The site on this ABM domain-containing protein from Phytophthora poses a mixed chemical problem. A helical surface rich in small side chains runs alongside hydrophobic strand residues, with glutamines, charged groups and exposed backbone around the edges. A 94-residue helical minibinder has to cover the nonpolar parts while accommodating the polar ones.

Target sequence: MVYTLVVHLHTKEGKDIEEKVHNKLIEASQTYMKDAEVIGWHVMQDHVDTRKWTIVERYERQSSLEIHQANPYYAEFGVYMGALLDQPLEIYQFNELDTSKPVHVE

Starting binder: NPLSAESVKETYDQVVKEFFQLKKNGLPIKGIVKLIKYIENDLIEPAEQYVEENPDEDNTEIDDIINIGKYLVSELKFILEQKLEKALEEKLNQ

Predicted structure:
């Protein structure tokens, strides 16, 4: 069952901060999409609030997190991104529903 | 050691080294717990105290260190939770 994290980040104010976050999230997505068992690593900015960012991380299974966390890039990303944030991470976990087959709704 | 901006920066450098080393060692549970406590007690708390006691200084760098520390604690706590859930599941299935 696909295991999904939704991670919300809140950044410090400043155009230089926004640019650094924007570029670092793109680099992270490109890096992690190469890892085994990563189905998706999608990065996005809130449509209105430039300081709100979201990552949607899709893995083949929950144990796939061990592979993701073993990537040498993981620690570097944490140190870099941590200096740009002003709130703790919000992390939400999901088991994705399989929508590939018909269902009956009563 | 006396609380100073330099002592906070030295502890921060040590935290970063410990985090990278813990990662290389495969993130063992006992190491995660030790590092969380080290960051909270020896980095974040003293750094926040320093800023509070020195409000007239430019504390930008110390504030950055506090935020990095909080980020690392949040990630380490999430990893710890995952590893503890896995360990419990393995024991229940024996």
């Amino acid at each position: 069952m696909v295991y999904t994290l939704v991670v919300h980040l809140h950044t410090k104010e400043g155009k230089d901060i926004e640019e650094k976050v924007h570029n670092k999230l793109i680099e992270a997505s490109q890096t992690y999409m190469k890892d085994a068992e990563v189905i998706g690593w999608h990065v996005m900015q809130d449509h209105v609030d430039t300081r709100k960012w979201t990552i949607v991380e899709r893995y083949e299974r929950q144990s796939s997190l061990e592979i993701h966390q073993a990537n040498p890039y993981y620690a570097e990303f944490g140190v870099y991104m941590g200096a740009l944030l002003d709130q703790p991470l919000e992390i939400y976990q999901f088991n994705e529903l399989d929508t590939s087959k018909p269902v009956h709704v009563e | 050691n006396p609380l100073s901006a330099e002592s906070v920066k030295e502890t921060y450098d040590q935290v970063v080294k410990e985090f990278f080393q813990l990662k290389k060692n495969g993130l063992p549970i006992k190491g995660i717990v030790k590092l969380i406590k080290y960051i909270e007690n020896d980095l974040i708390e003293p750094a926040e105290q320093y800023v509070e006691e020195n409000p007239d200084e430019d504390n930008t760098e110390i504030d950055d260190i506090i935020n990095i520390g909080k980020y690392l604690v949040s990630e380490l706590k999430f990893i710890l939770e995952q590893k503890l859930e896995k360990a419990l599941e393995e024991k229940l299935n024996q």

The structures and outcomes here come from a model that predicts the complex and scores its interface, and none has been checked by experiment.

At the start, binder helix 3 lies along the site, with Y71 against target G78, M81, G82, L85 and L89, and F78 against target L5, L65, I91 and Q93. Helix 1 adds F19, F20 and K23 around target Y74 and A75. Each candidate is made from the parent, the best design so far, and compared with it. Mutations are always in the binder.

I68A, in helix 3, is level with the parent by the score. The isoleucine rests on target G82 and A83, whereas alanine keeps only G82, adding a backbone-to-backbone hydrogen bond there. Binder V16 also reaches target V79, which may offset the lost packing. The parent stays.

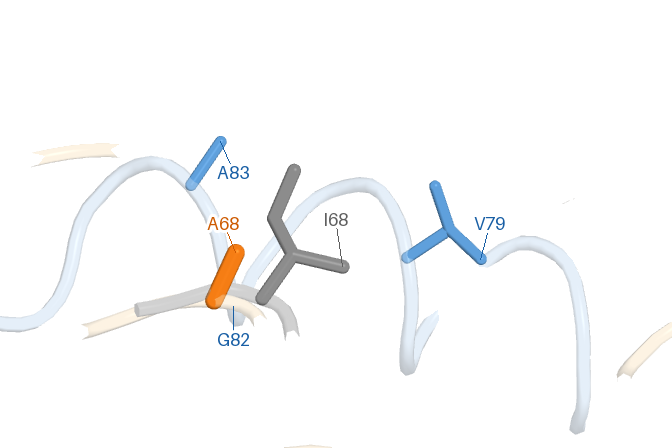
I68A beside target V79, G82 and A83, with the old side chain gray, the new one orange and target residues blue. The close-ups each come from a single predicted structure, whose polar contacts are dashed; the text goes by what most predictions agree on, which may be fewer bonds.

F78L also leaves the score about where it was. Of the phenylalanine's partners, target L5, L65, I91 and Q93, leucine retains only Q93, and binder Q82 loses its hydrogen bonds. New contacts from binder S74 to target L89 and binder E81 to target Q93 perhaps compensate. F78 is retained.

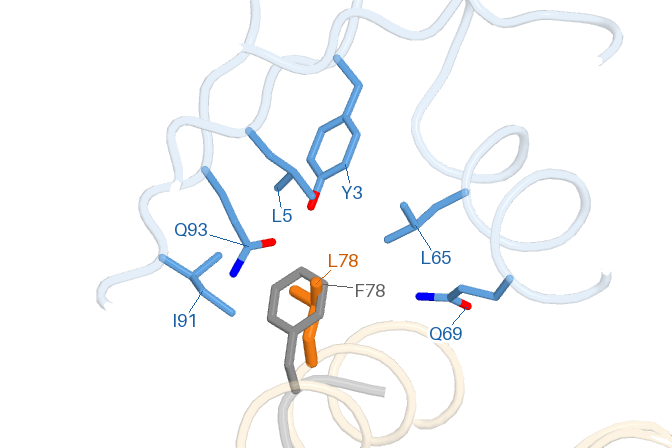
F78L with target L5, L65, I91 and Q93.

K9Q, in helix 1, is equivalent to the parent and is set aside. Neither side chain makes a lasting contact with the target, so removing this charge plausibly matters little to the interface.

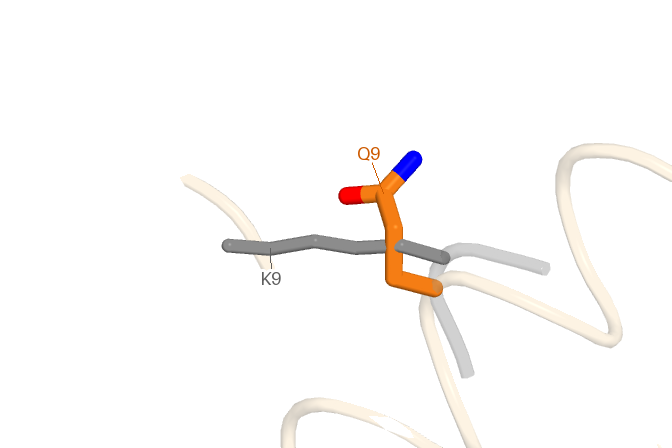
K9Q, with no target residue near enough to draw.

The candidate combining N67H, Y71I and Q82V is inferior by the score and is dropped. In the parent, N67 hydrogen-bonds to the backbone of target L85, Y71 covers a broad nonpolar patch, and Q82 hydrogen-bonds to target Q62 and Q93. The model cannot place the mutant reliably, so there are no new contacts to read, and no single mutation can be blamed.

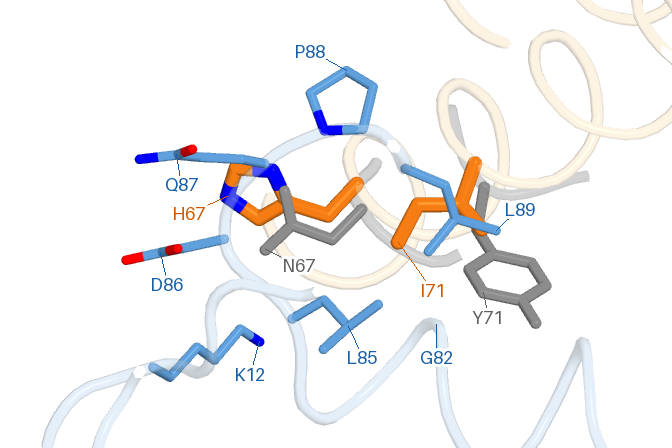
Y71I and N67H near target K12, G82, L85 and L89.

N67L on its own is inferior too, again without a dependable placement, and N67 stays. A leucine side chain cannot replace the asparagine's hydrogen bond to the backbone of target L85. I infer that this polar contact helps position helix 3 against the target loop.

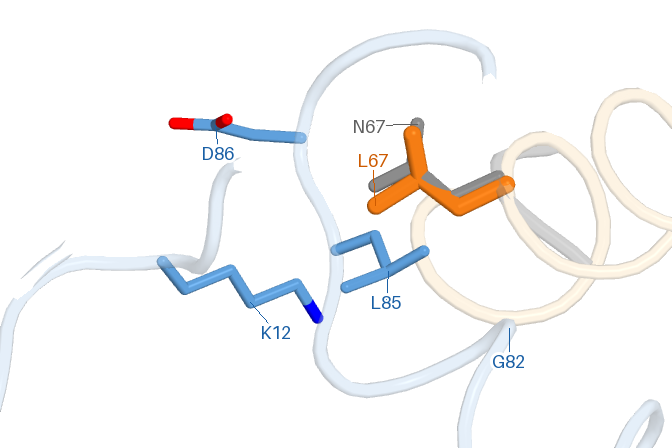
N67L near target K12, G82, L85 and D86.

S74T, in the middle of helix 3, is superior by the score and becomes the parent. Serine only grazes target P88 and L89, and threonine extends that light contact to I91. Its extra methyl group may fill a little space against this hydrophobic surface, although such faint contacts are a thin explanation.

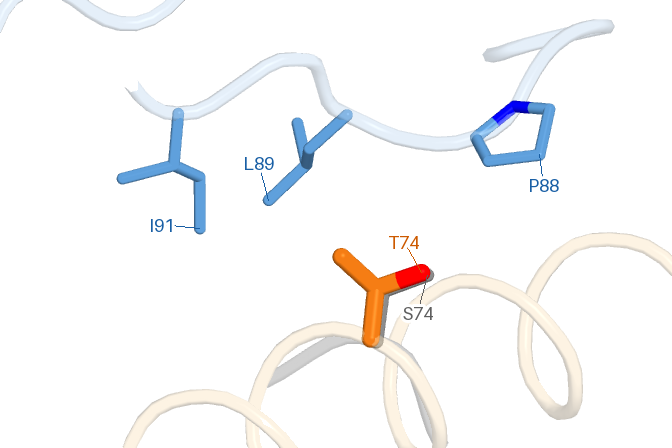
S74T facing target P88, L89 and I91.

Together, I68R, I79L and E85L are far inferior and are discarded. Arginine gives up target G82 and brings a positive charge close to target K12. Binder L79 keeps the isoleucine's partners, but binder L85 cannot make the glutamate's hydrogen bond to target Q62. Binder K23 and N67 also lose their bonds to the backbone of target N71 and L85, respectively, despite some added packing elsewhere. Charge repulsion is a reasonable suspect, though this candidate does not isolate it.

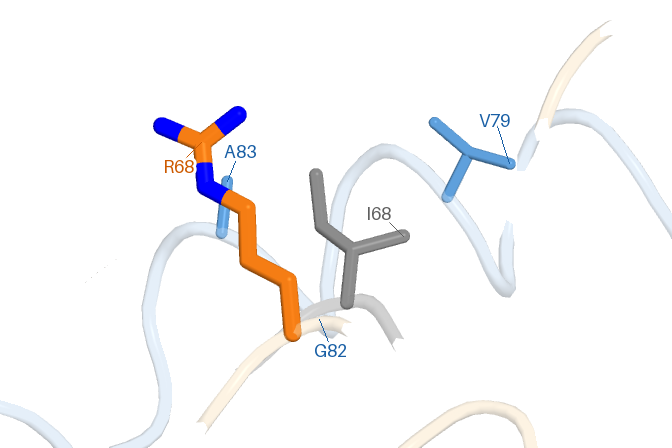
I68R beside target V79, G82 and A83.

Q82I makes no appreciable difference to the score, so glutamine stays. Its hydrogen bonds to target Q62 and Q93 and its packing on L65 give way to glancing contacts, and binder E85 loses its bond to target Q62. These bonds may be worth little on balance, as is common where water can take their place.

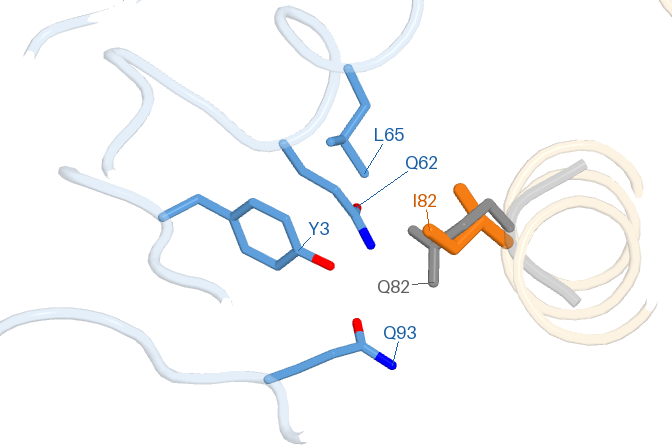
Q82I among target Y3, Q62, L65 and Q93.

With K23H, in helix 1, the candidate is far superior by the score and takes over as parent. The lysine had been bonding to the backbone of target A70 and N71 and lying against A70, Y74 and A75. Histidine bonds to the backbone of target Q69 and N71 and rests on P72 and A75, while binder F19 and F20 both gain target V79. The compact ring probably lets helix 1 settle more fully onto the target helix.

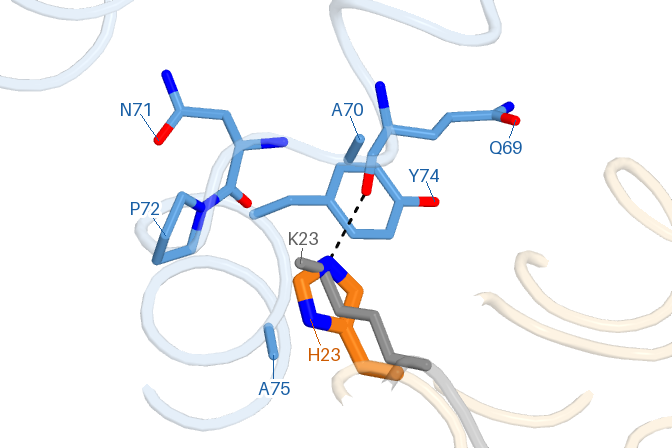
K23H with target Q69, A70, N71, P72, Y74 and A75.

H23V with N67S is superior again, and both are carried forward. Valine gives up the histidine's hydrogen bonds and sits against target Y74 and A75. Serine preserves the bond to the backbone of target L85, which a leucine side chain could not make, and adds one to target K12. Target V79 now meets binder V16 and I68 in place of F19 and F20, and binder D64 reaches target A83. The credit cannot be divided, but position 23 evidently can do without side-chain hydrogen bonds in this setting.

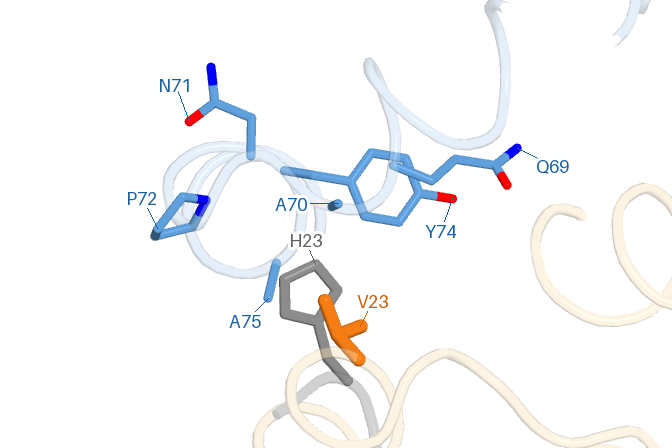
H23V alongside target Q69, N71, P72, Y74 and A75.

The score ranks the combination of F19Y, I68V and I79T superior, making it the next parent. Tyrosine keeps target A75 and adds V79, which the shortened residue 68 releases while staying on target G82 and A83. Threonine exchanges packing on target Q69 and Y74 for a hydrogen bond to Q69. Binder T74 now lies against target L89, while binder E75 leaves that leucine and trades its bond to target Y74 for packing. A polar partner for the glutamine and broader coverage by helix 1 could both contribute.

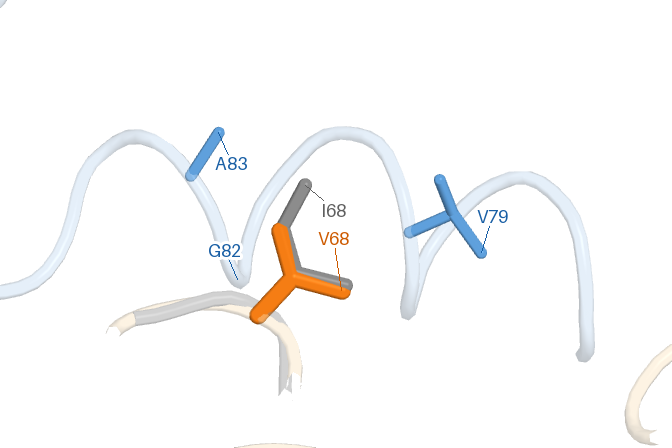
I68V next to target V79, G82 and A83.

Pairing D13E with Q82I gives a tie, and neither is kept. Position 13, in helix 1, has no persistent target contact with either acid. Isoleucine again replaces the hydrogen bonds to target Q62 and Q93 with a loose touch, at no evident cost.

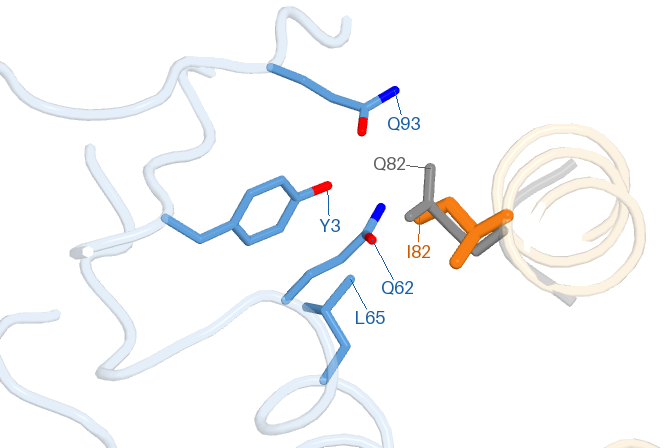
Q82I and the surrounding target Y3, Q62, L65 and Q93.

V68L scores on a par with the parent, which keeps its valine. Leucine gains target V79 and a backbone hydrogen bond with G82 but leaves A83. Binder E75 recovers its bond to target Y74, while binder Y71 loses target M81. This looks like an even exchange.

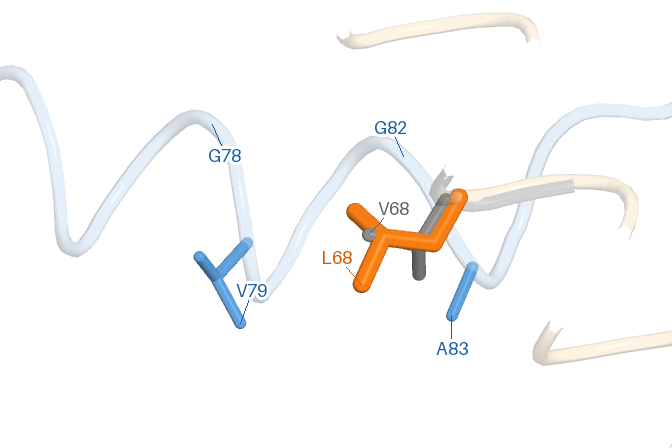
V68L beside target G78, V79, G82 and A83.

E85H, toward the end of helix 3, is neutral by the score and is not adopted. In this parent the glutamate only brushes target Q62, and histidine finds no stable partner, so there seems to be little to lose.

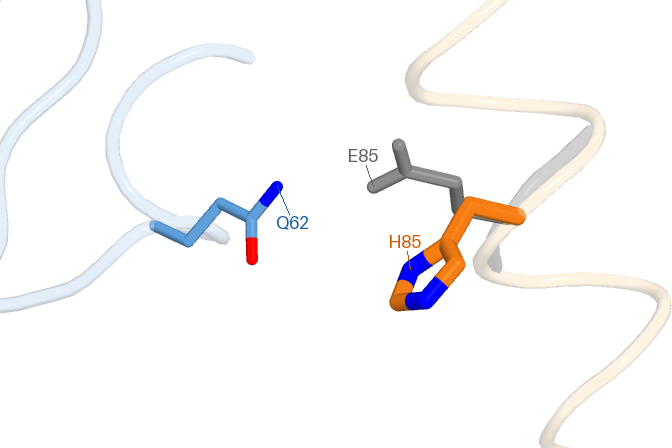
E85H near target Q62.

Q82L is indistinguishable from the parent by the score, and Q82 remains. Like isoleucine, leucine forfeits the hydrogen bonds and only skims target Y3, Q62, L65 and Q93. Neither aliphatic shape appears to find a snug fit there.

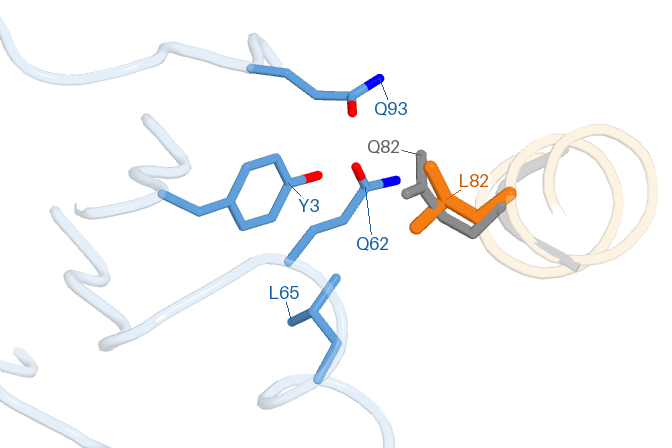
Q82L among target Y3, Q62, L65 and Q93.

D63Y and K86R together leave the score essentially unchanged, and the parent stands. Tyrosine, like aspartate, is barely in reach of target K12. Arginine keeps the salt bridge to target E66 and adds contact with S63, while binder Q82 gains a hydrogen bond to target Y3. These additions may be too peripheral to count for much.

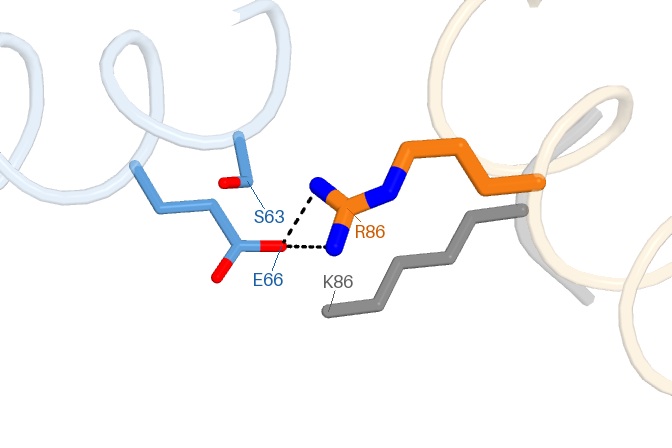
K86R with target S63 and E66.

The best design overall is therefore the one carrying F19Y, K23V, N67S, I68V, S74T and I79T. It is far superior to the start by the score, and its interface is predicted with confidence.

Final binder: NPLSAESVKETYDQVVKEYFQLVKNGLPIKGIVKLIKYIENDLIEPAEQYVEENPDEDNTEIDDIISVGKYLVTELKFTLEQKLEKALEEKLNQ

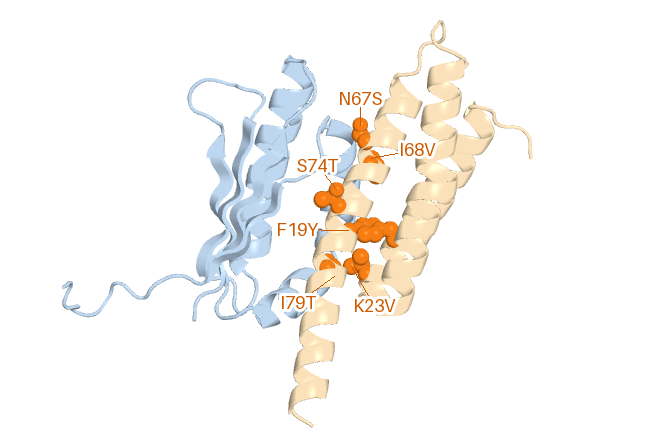
The whole final complex, with the target pale blue, the binder pale orange and side chains that differ from the start as orange spheres.

For this target, the predictions favor a binder with a nonpolar center and polar side chains at specific points around it. On helix 3, Y71 covers the patch around target M81, G82 and L89, and F78 lies on the strands, although leucine is tolerated at 78 and Y71 is never varied alone. Threonine is preferred to serine at 74, beside target L89. Position 67 appears to need a small hydrogen-bonding side chain, asparagine or serine, for the backbone of target L85. Position 68 accepts aliphatic residues of several sizes over target G82, and threonine at 79, favored as part of a combination, gives target Q69 a polar partner.

On helix 1, the favored arrangement spreads V16, Y19 and F20 over target A75 and V79, with something more compact than lysine at 23, either histidine or, alongside S67, valine. Binder D64 and K86 form salt bridges with target K12 and E66 at opposite ends of the site, though no candidate removes either charge. Binder positions 9, 13, 63, 82 and 85 show room for substitution. The predictions argue against leucine at 67 and, less certainly because these come with other mutations, against replacing the aromatic ring at 71 or putting a positive charge at 68 near target K12.